The target, a DUF3293 domain-containing protein from Leptospira: MDSYLKTRYLVFEPNLSIFAESFNPTLDRFLKEHGKKEWAYLTAFNPRSEVISSEKNRRRNDELKQELDGYSIFEGEGKGDDPDWIPESSFLVLGISERKAILLGKKFQQNAILIGRIGCRSKLKFLY

The starting design, a 63-residue minibinder: SEDAYLEEFDEILRRSVADGITEAEAEALFALLFVDEFGGENSPLFKRLRKIFMARLEELKRQ

Modelled complex:
């Protein structure tokens, strides 16, 4: 739990840093600019938090990106405190419902996803 | 329209209060969401609406 609170969920463009269980007014303005009220931060890297090859991770993220067709997505990476853990290439997804984000997280065997709504704290949602 | 802003404003604020927003966070949220709509932080309109926003916040917290 504590490591999840220190993980930086980075978005490259626009340059945003998101942390679990916290308000992010800059992200809220970004949501408003796009006319959206909900968001998720998703990756297909390292299913069940088990390290797999870079090639498999890339292919899994390509598949996730295809599943996100129709959403506004913004590339980034999740970077935790563990120096031995490779940052996980990820997507900030605007306008996605919590239900849909949970379904995608489960499809790609993620133990947790980050979700939120304008004006509210980000939530780390455990799927297992 | 003003009515559209009031409806969106109240919906957002109700959810934020349920989530435990602080006064400082709510002022930042108001500023980031509405400063461009109401003529900047020094605008008399912005300042008046911020007061209304913060008064509504206090009302919702007492529910």
């Amino acid at each position: 739990m504590d490591s999840y609170l220190k993980t930086r969920y980075l978005v490259f463009e626009p340059n945003l840093s998101i942390f679990a269980e916290s308000f992010n007014p800059t992200l809220d303005r970004f949501l408003k600019e796009h006319g959206k009220k909900e968001w998720a931060y998703l990756t297909a890297f390292n299913p069940r938090s088990e390290v797999i090859s870079s090639e498999k991770n890339r292919r899994r993220n390509d598949e996730l990106k295809q599943e996100l067709d129709g959403y506004s997505i913004f590339e980034g990476e999740g970077k935790g405190d563990d120096p031995d853990w490779i940052p996980e290439s990820s997507f900030l997804v605007l306008g996605i419902s919590e239900r849909k984000a949970i379904l995608l997280g489960k499809k790609f065997q993620q133990n947790a996803i980050l979700i939120g709504r304008i004006g509210c704290r980000s939530k780390l949602k455990f799927l297992y | 329209s003003e009515d559209a802003y009031l409806e969106e404003f109240d919906e957002i604020l109700r959810r934020s209060v349920a989530d435990g927003i602080t006064e400082a966070e709510a002022e930042a949220l108001f500023a980031l969401l509405f400063v461009d709509e109401f003529g900047g932080e020094n605008s008399p309109l912005f300042k008046r609406l911020r007061k209304i926003f913060m008064a509504r916040l206090e009302e919702l917290k007492r529910q």

The target's site combines a helical stretch (Pro25, Asp28, Arg29, Lys32) with loop residues Phe23, Lys37 and Ile118 to Arg121, beside Arg117 and Lys123 on strands. It offers nonpolar patches among many positive charges, and the binder meets it with helices 1 and 2 and the loop between them.

Nothing here is measured: structures are predicted, and each effect is judged from a model's score for the interface. Each round mutates the parent sequence, the best binder design so far.

## Round 1

Problem: What does p.Arg15Asp/p.Gly20Trp do to helix 1 and the loop?

Solution: The variant ranks far lower, with no reliable binding pose. Arg15 lay against the target's Arg117 despite their like charges, and Gly20's backbone hydrogen-bonded to the target's Arg121. Either mutation could be responsible.

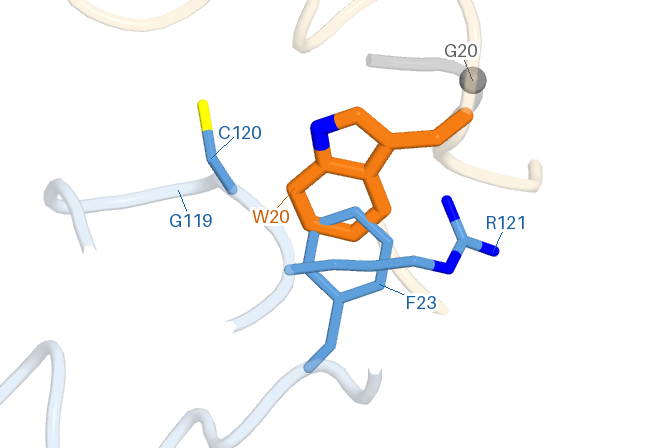
The p.Gly20Trp variant overlaid on the parent's pose near target Phe23 and Gly119 to Arg121, with the old side chain gray, the new orange and target residues blue. Here and below, any dashes link polar atoms that lie close in one sampled model; the discussion ignores those that don't recur across predictions.

## Round 2

Problem: How does helix 2 respond to p.Leu33Tyr/p.Glu37Tyr?

Solution: The score is about level, so the parent stays. Tyr33 keeps leucine's packing against target Lys32 and Ile118, while Tyr37 loses the salt bridge to that lysine. The pose shifts, and a new hydrogen bond from binder Tyr5 to the same lysine may help offset bridges lost elsewhere.

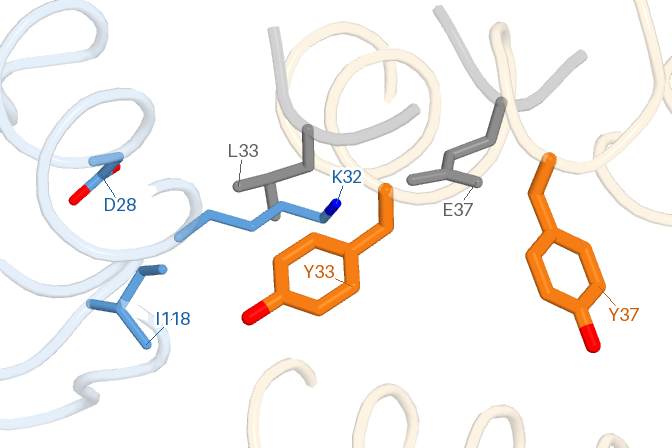
The p.Leu33Tyr/p.Glu37Tyr pair beside target Asp28, Lys32 and Ile118.

## Round 3

Problem: What follows from p.Glu11Lys/p.Asp19Leu in helix 1?

Solution: This design is far inferior by the score, and the model cannot place it confidently. Glu11 paired with target Lys37, and Asp19 with target Arg121. Removing both acids plausibly suits this positive surface poorly.

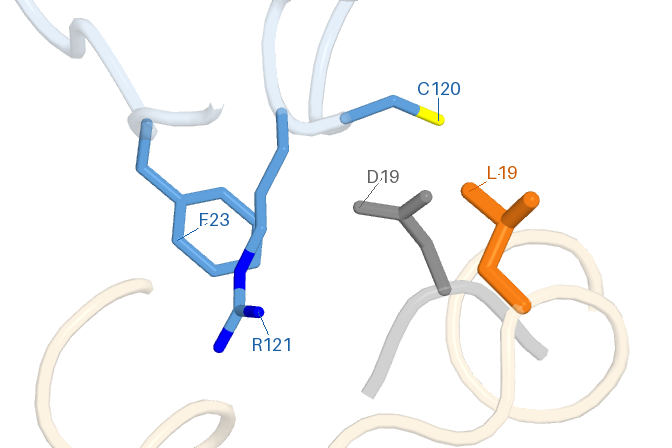
The p.Asp19Leu mutation near target Phe23, Cys120 and Arg121.

## Round 4

Problem: How does p.Ile12Leu/p.Asp19Asn, also in helix 1, compare?

Solution: A much weaker binder is expected, again without a dependable pose. Ile12 rested on target Ile118, and leucine changes its branching. Asparagine keeps Asp19's shape but drops its charge. The effects cannot be separated.

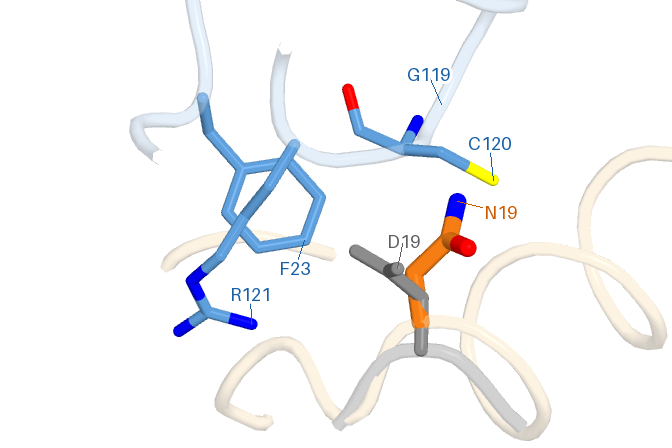
The p.Asp19Asn variant overlaid on the parent's pose near target Phe23 and Gly119 to Arg121.

## Round 5

Problem: What about p.Asp19Pro alone?

Solution: It ranks far lower, and its placement is uncertain. Asp19 hydrogen-bonds with target Arg121, using the backbones of both residues. Proline has neither a carboxylate nor a backbone NH, and probably distorts the helix too.

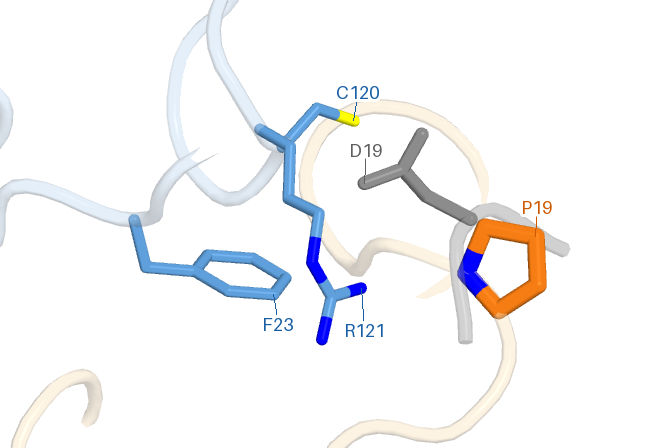
The p.Asp19Pro variant overlaid on the parent's pose near target Phe23, Cys120 and Arg121.

## Round 6

Problem: Where does p.Glu25Ser/p.Leu33His leave helix 2?

Solution: The variant falls far below the parent, with no convincing pose. Glu25 touched target Phe23 and bridged to Arg121, probably beyond serine's reach. Histidine also brings polarity to where Leu33 met target Lys32 and Ile118.

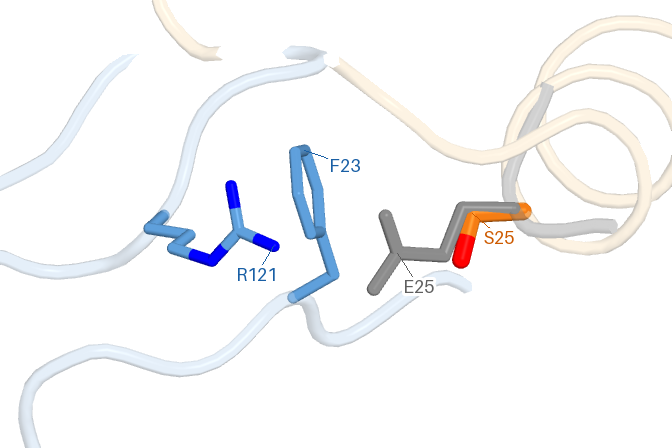
The p.Glu25Ser variant overlaid on the parent's pose near target Phe23 and Arg121.

## Round 7

Problem: What does p.Leu32Met/p.Lys51Glu, spanning helices 2 and 3, do?

Solution: It is far superior by the score and becomes the parent sequence. Met32 covers target Pro25 and Arg29 as leucine did, and position 51 makes no lasting contact before or after, so these contacts leave the gain unexplained. Methionine's flexibility or a more negative binder could contribute.

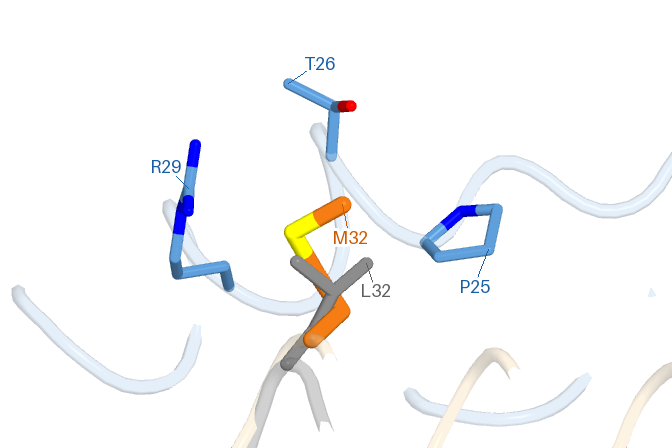
The p.Leu32Met mutation beside target Pro25, Thr26 and Arg29.

## Round 8

Problem: How does p.Asp19Gln/p.Phe34Tyr fare, with one mutation on each contacting helix?

Solution: It ranks lower. Gln19 preserves the hydrogen bonds to target Arg121 but, being neutral, cannot keep the salt bridge. Tyr34 leans on target Lys32 as phenylalanine did, while binder Leu33 loses touch with target Ile118.

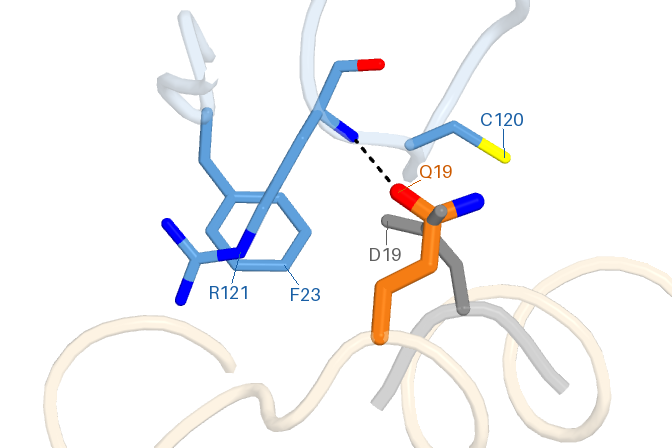
The p.Asp19Gln mutation beside target Phe23, Cys120 and Arg121.

## Round 9

Problem: What is the effect of p.Ile21Val in the loop?

Solution: The design is expected to be a much weaker binder. Valine still reaches target Phe23, but binder Asp19 loses its bridge to target Arg121. The smaller side chain may support the loop less well.

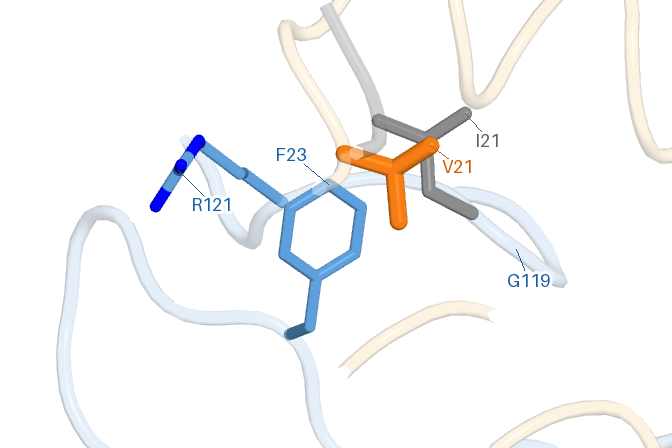
The p.Ile21Val mutation beside target Phe23, Gly119 and Arg121.

## Round 10

Problem: What happens with p.Glu8Met in helix 1?

Solution: The variant is far inferior by the score. In this parent, Glu8 forms a salt bridge with target Lys32, whereas methionine finds no stable partner. Binder Asp19's bridge to target Arg121 also goes, so the cost may extend beyond one charge pair.

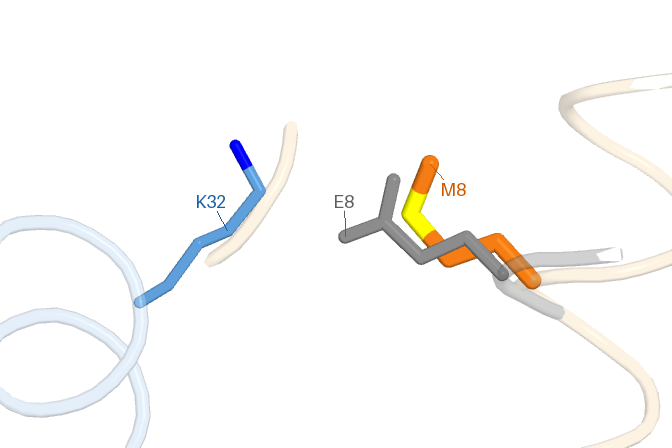
The p.Glu8Met mutation near target Lys32.

## Round 11

Problem: How does p.Gly20Trp behave by itself?

Solution: It ranks far lower. The backbone hydrogen bond to target Arg121 survives, but neighbouring Asp19 loses its salt bridge to that arginine. Glycine may allow a loop geometry that tryptophan strains.

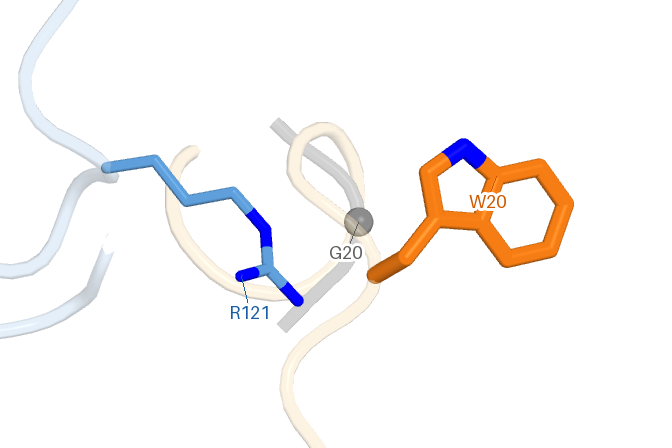
The p.Gly20Trp mutation beside target Arg121.

## Round 12

Problem: And p.Asp19Gln by itself?

Solution: A much weaker binder is predicted. Glutamine keeps the hydrogen bonds and adds packing on target Phe23 and Arg121, yet the salt bridge is gone, suggesting that charge matters here. The drop exceeds that of round 8, so Tyr34 may have softened it there.

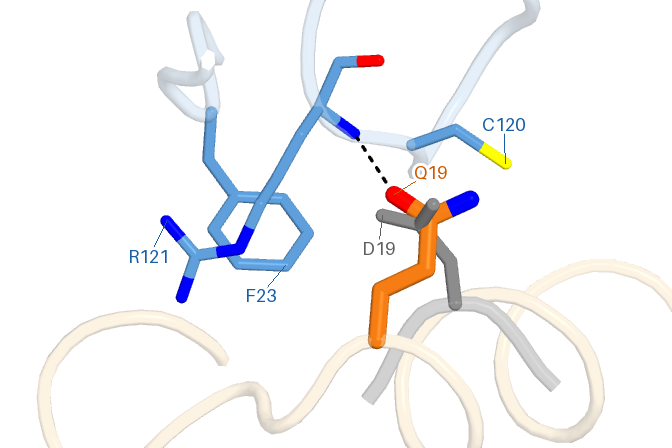
The p.Asp19Gln mutation beside target Phe23, Cys120 and Arg121.

## Round 13

Problem: What does p.Leu33His do without a second mutation?

Solution: It ranks far lower, with no trustworthy pose. Leu33 nestles among target Asp28, Arg29, Lys32 and Ile118. Since tyrosine was accommodated in round 2, histidine's polar ring is a likelier difficulty than its size.

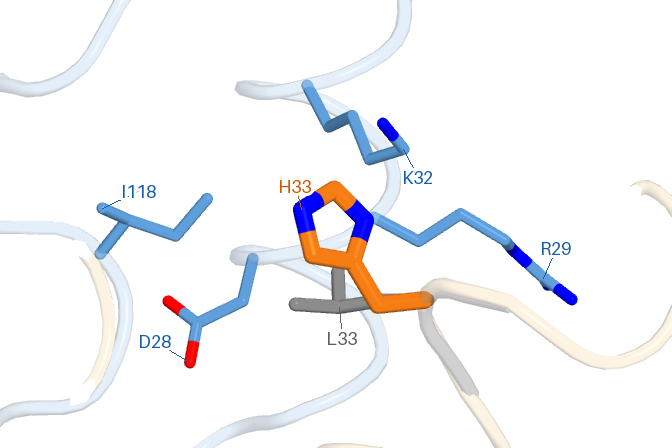
The p.Leu33His variant overlaid on the parent's pose near target Asp28, Arg29, Lys32 and Ile118.

## Round 14

Problem: How does helix 2 take p.Met32Ala/p.Glu37Asp?

Solution: The design is expected to be a stronger binder, and both mutations carry forward. Ala32 still touches target Pro25 and gains a backbone hydrogen bond to Arg29. Asp37 keeps the bridge to target Lys32, which now also hydrogen-bonds to binder Leu33's backbone, though its bridge to binder Glu8 disappears. Shorter side chains may let the helix sit closer, but neither mutation is tested alone.

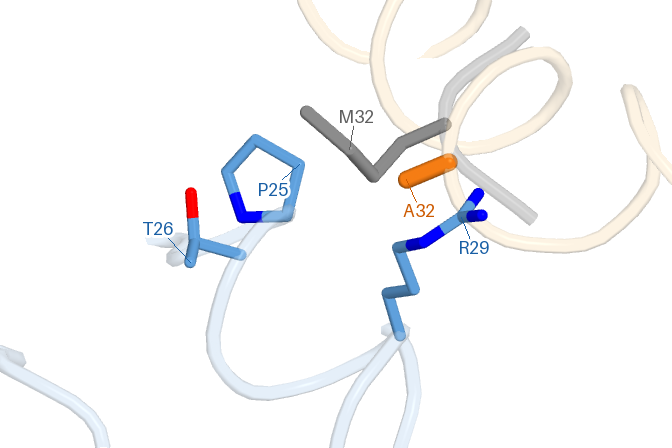
The p.Met32Ala mutation beside target Pro25, Thr26 and Arg29.

## Round 15

Problem: What comes of p.Phe34Trp in helix 2?

Solution: It ranks higher and is the new parent. Both rings only graze target Lys32, so the contacts do not account for the improvement.

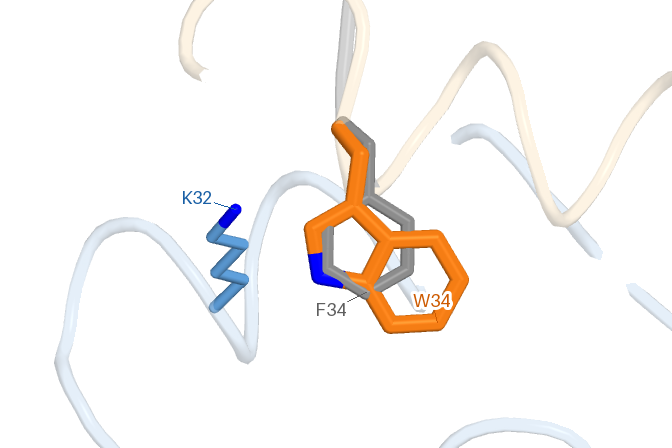
The p.Phe34Trp mutation near target Lys32.

## Round 16

Problem: How does p.Arg15Leu/p.Leu33Ser affect the two helices?

Solution: By the score it is far inferior. Arg15 packed against target Arg117 and Cys120, which leucine merely brushes. Ser33 gives up leucine's packing on target Asp28, Lys32 and Ile118, along with the backbone hydrogen bond. Both sides of the interface appear to loosen.

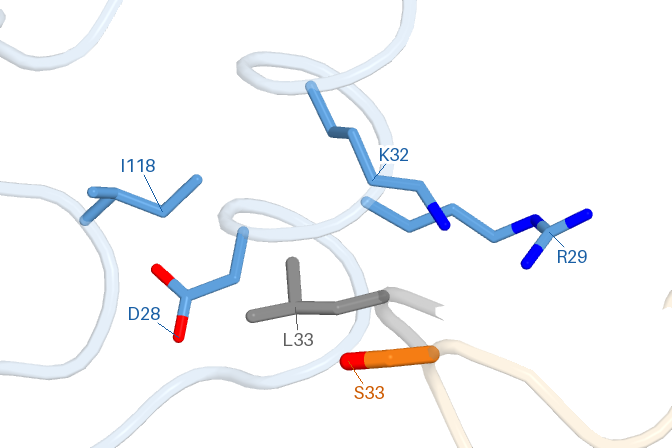
The p.Leu33Ser mutation near target Asp28, Arg29, Lys32 and Ile118.

## Round 17

Problem: What does p.Ile21Phe/p.Val35Glu do to the loop and helix 2?

Solution: The ranking is essentially unchanged, and the parent is kept. Phe21 extends isoleucine's contact with target Phe23 to Gly119, Cys120 and Arg121, while Glu35 loses valine's faint touch on target Arg29. Losses elsewhere, including binder Glu11's bridge to target Lys37, may cancel the added packing.

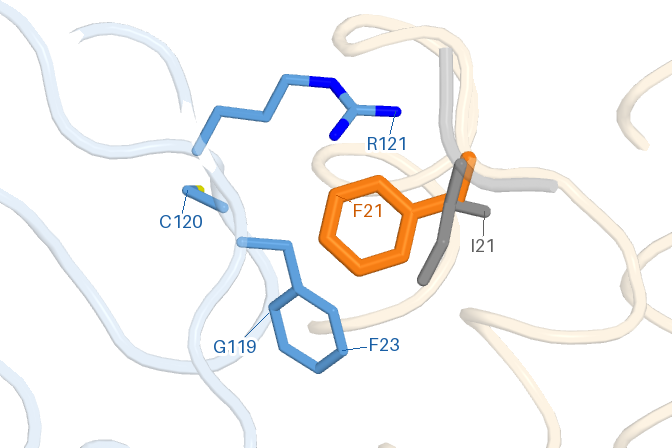
The p.Ile21Phe mutation beside target Phe23 and Gly119 to Arg121.

## Round 18

Problem: What is the result of p.Ile21Asn/p.Leu33Glu in the loop and helix 2?

Solution: It ranks far lower, and no reliable pose emerges. Polar side chains replace Ile21 against target Phe23 and Leu33 against target Ile118, probably spoiling nonpolar packing. Glu33 could also be repelled by target Asp28.

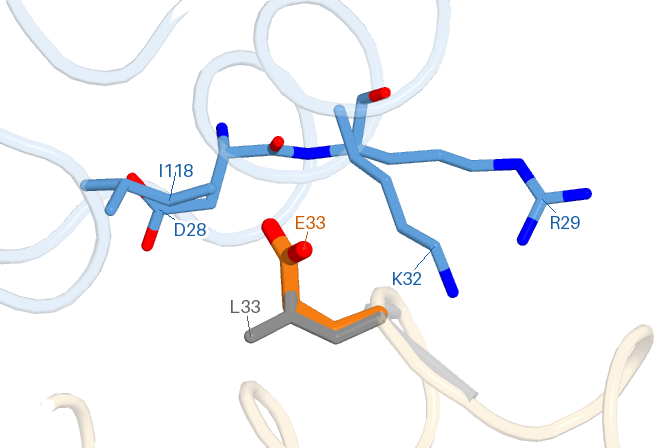
The p.Leu33Glu variant overlaid on the parent's pose near target Asp28, Arg29, Lys32 and Ile118.

## What the predictions favor

The best design comes from round 15 and carries p.Leu32Ala/p.Phe34Trp/p.Glu37Asp/p.Lys51Glu. It ranks far above the start, with a confidently predicted interface.

Its sequence: SEDAYLEEFDEILRRSVADGITEAEAEALFAALWVDDFGGENSPLFKRLREIFMARLEELKRQ

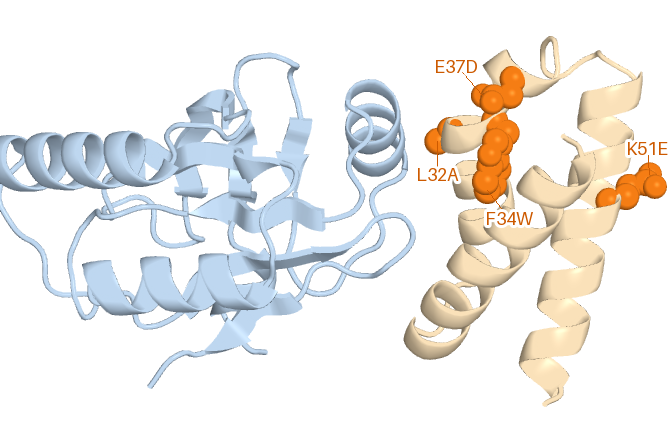
The final complex, target pale blue and binder pale orange, with side chains that differ from the start as orange spheres.

The predictions favor acids facing the target's positive charges. Binder Asp19 stands out: it hydrogen-bonds with target Arg121 and finally bridges to Lys123, and every variant replacing it ranks lower. Binder Glu11, Asp36 and Asp37 pair with target Lys37, Arg29 and Lys32, respectively, while binder Ser16 hydrogen-bonds to the backbone of target Gly119.

Between the charges, the predictions favor substantial, mostly nonpolar side chains at binder position 21, against target Phe23, and position 33, against target Ile118. Isoleucine and leucine serve, and phenylalanine at 21 and tyrosine at 33 are tolerated in paired mutations. Alanine suffices at binder position 32 over target Pro25, and tryptophan is preferred to phenylalanine at 34.

The changes to avoid, on these predictions, are neutralizing Asp19, putting bulk at Gly20, shrinking Ile21 and placing histidine at 33. Swapping Glu8 for methionine, replacing Arg15, or putting serine or glutamate at 33 also calls for caution, though all but the first were tried only alongside other mutations.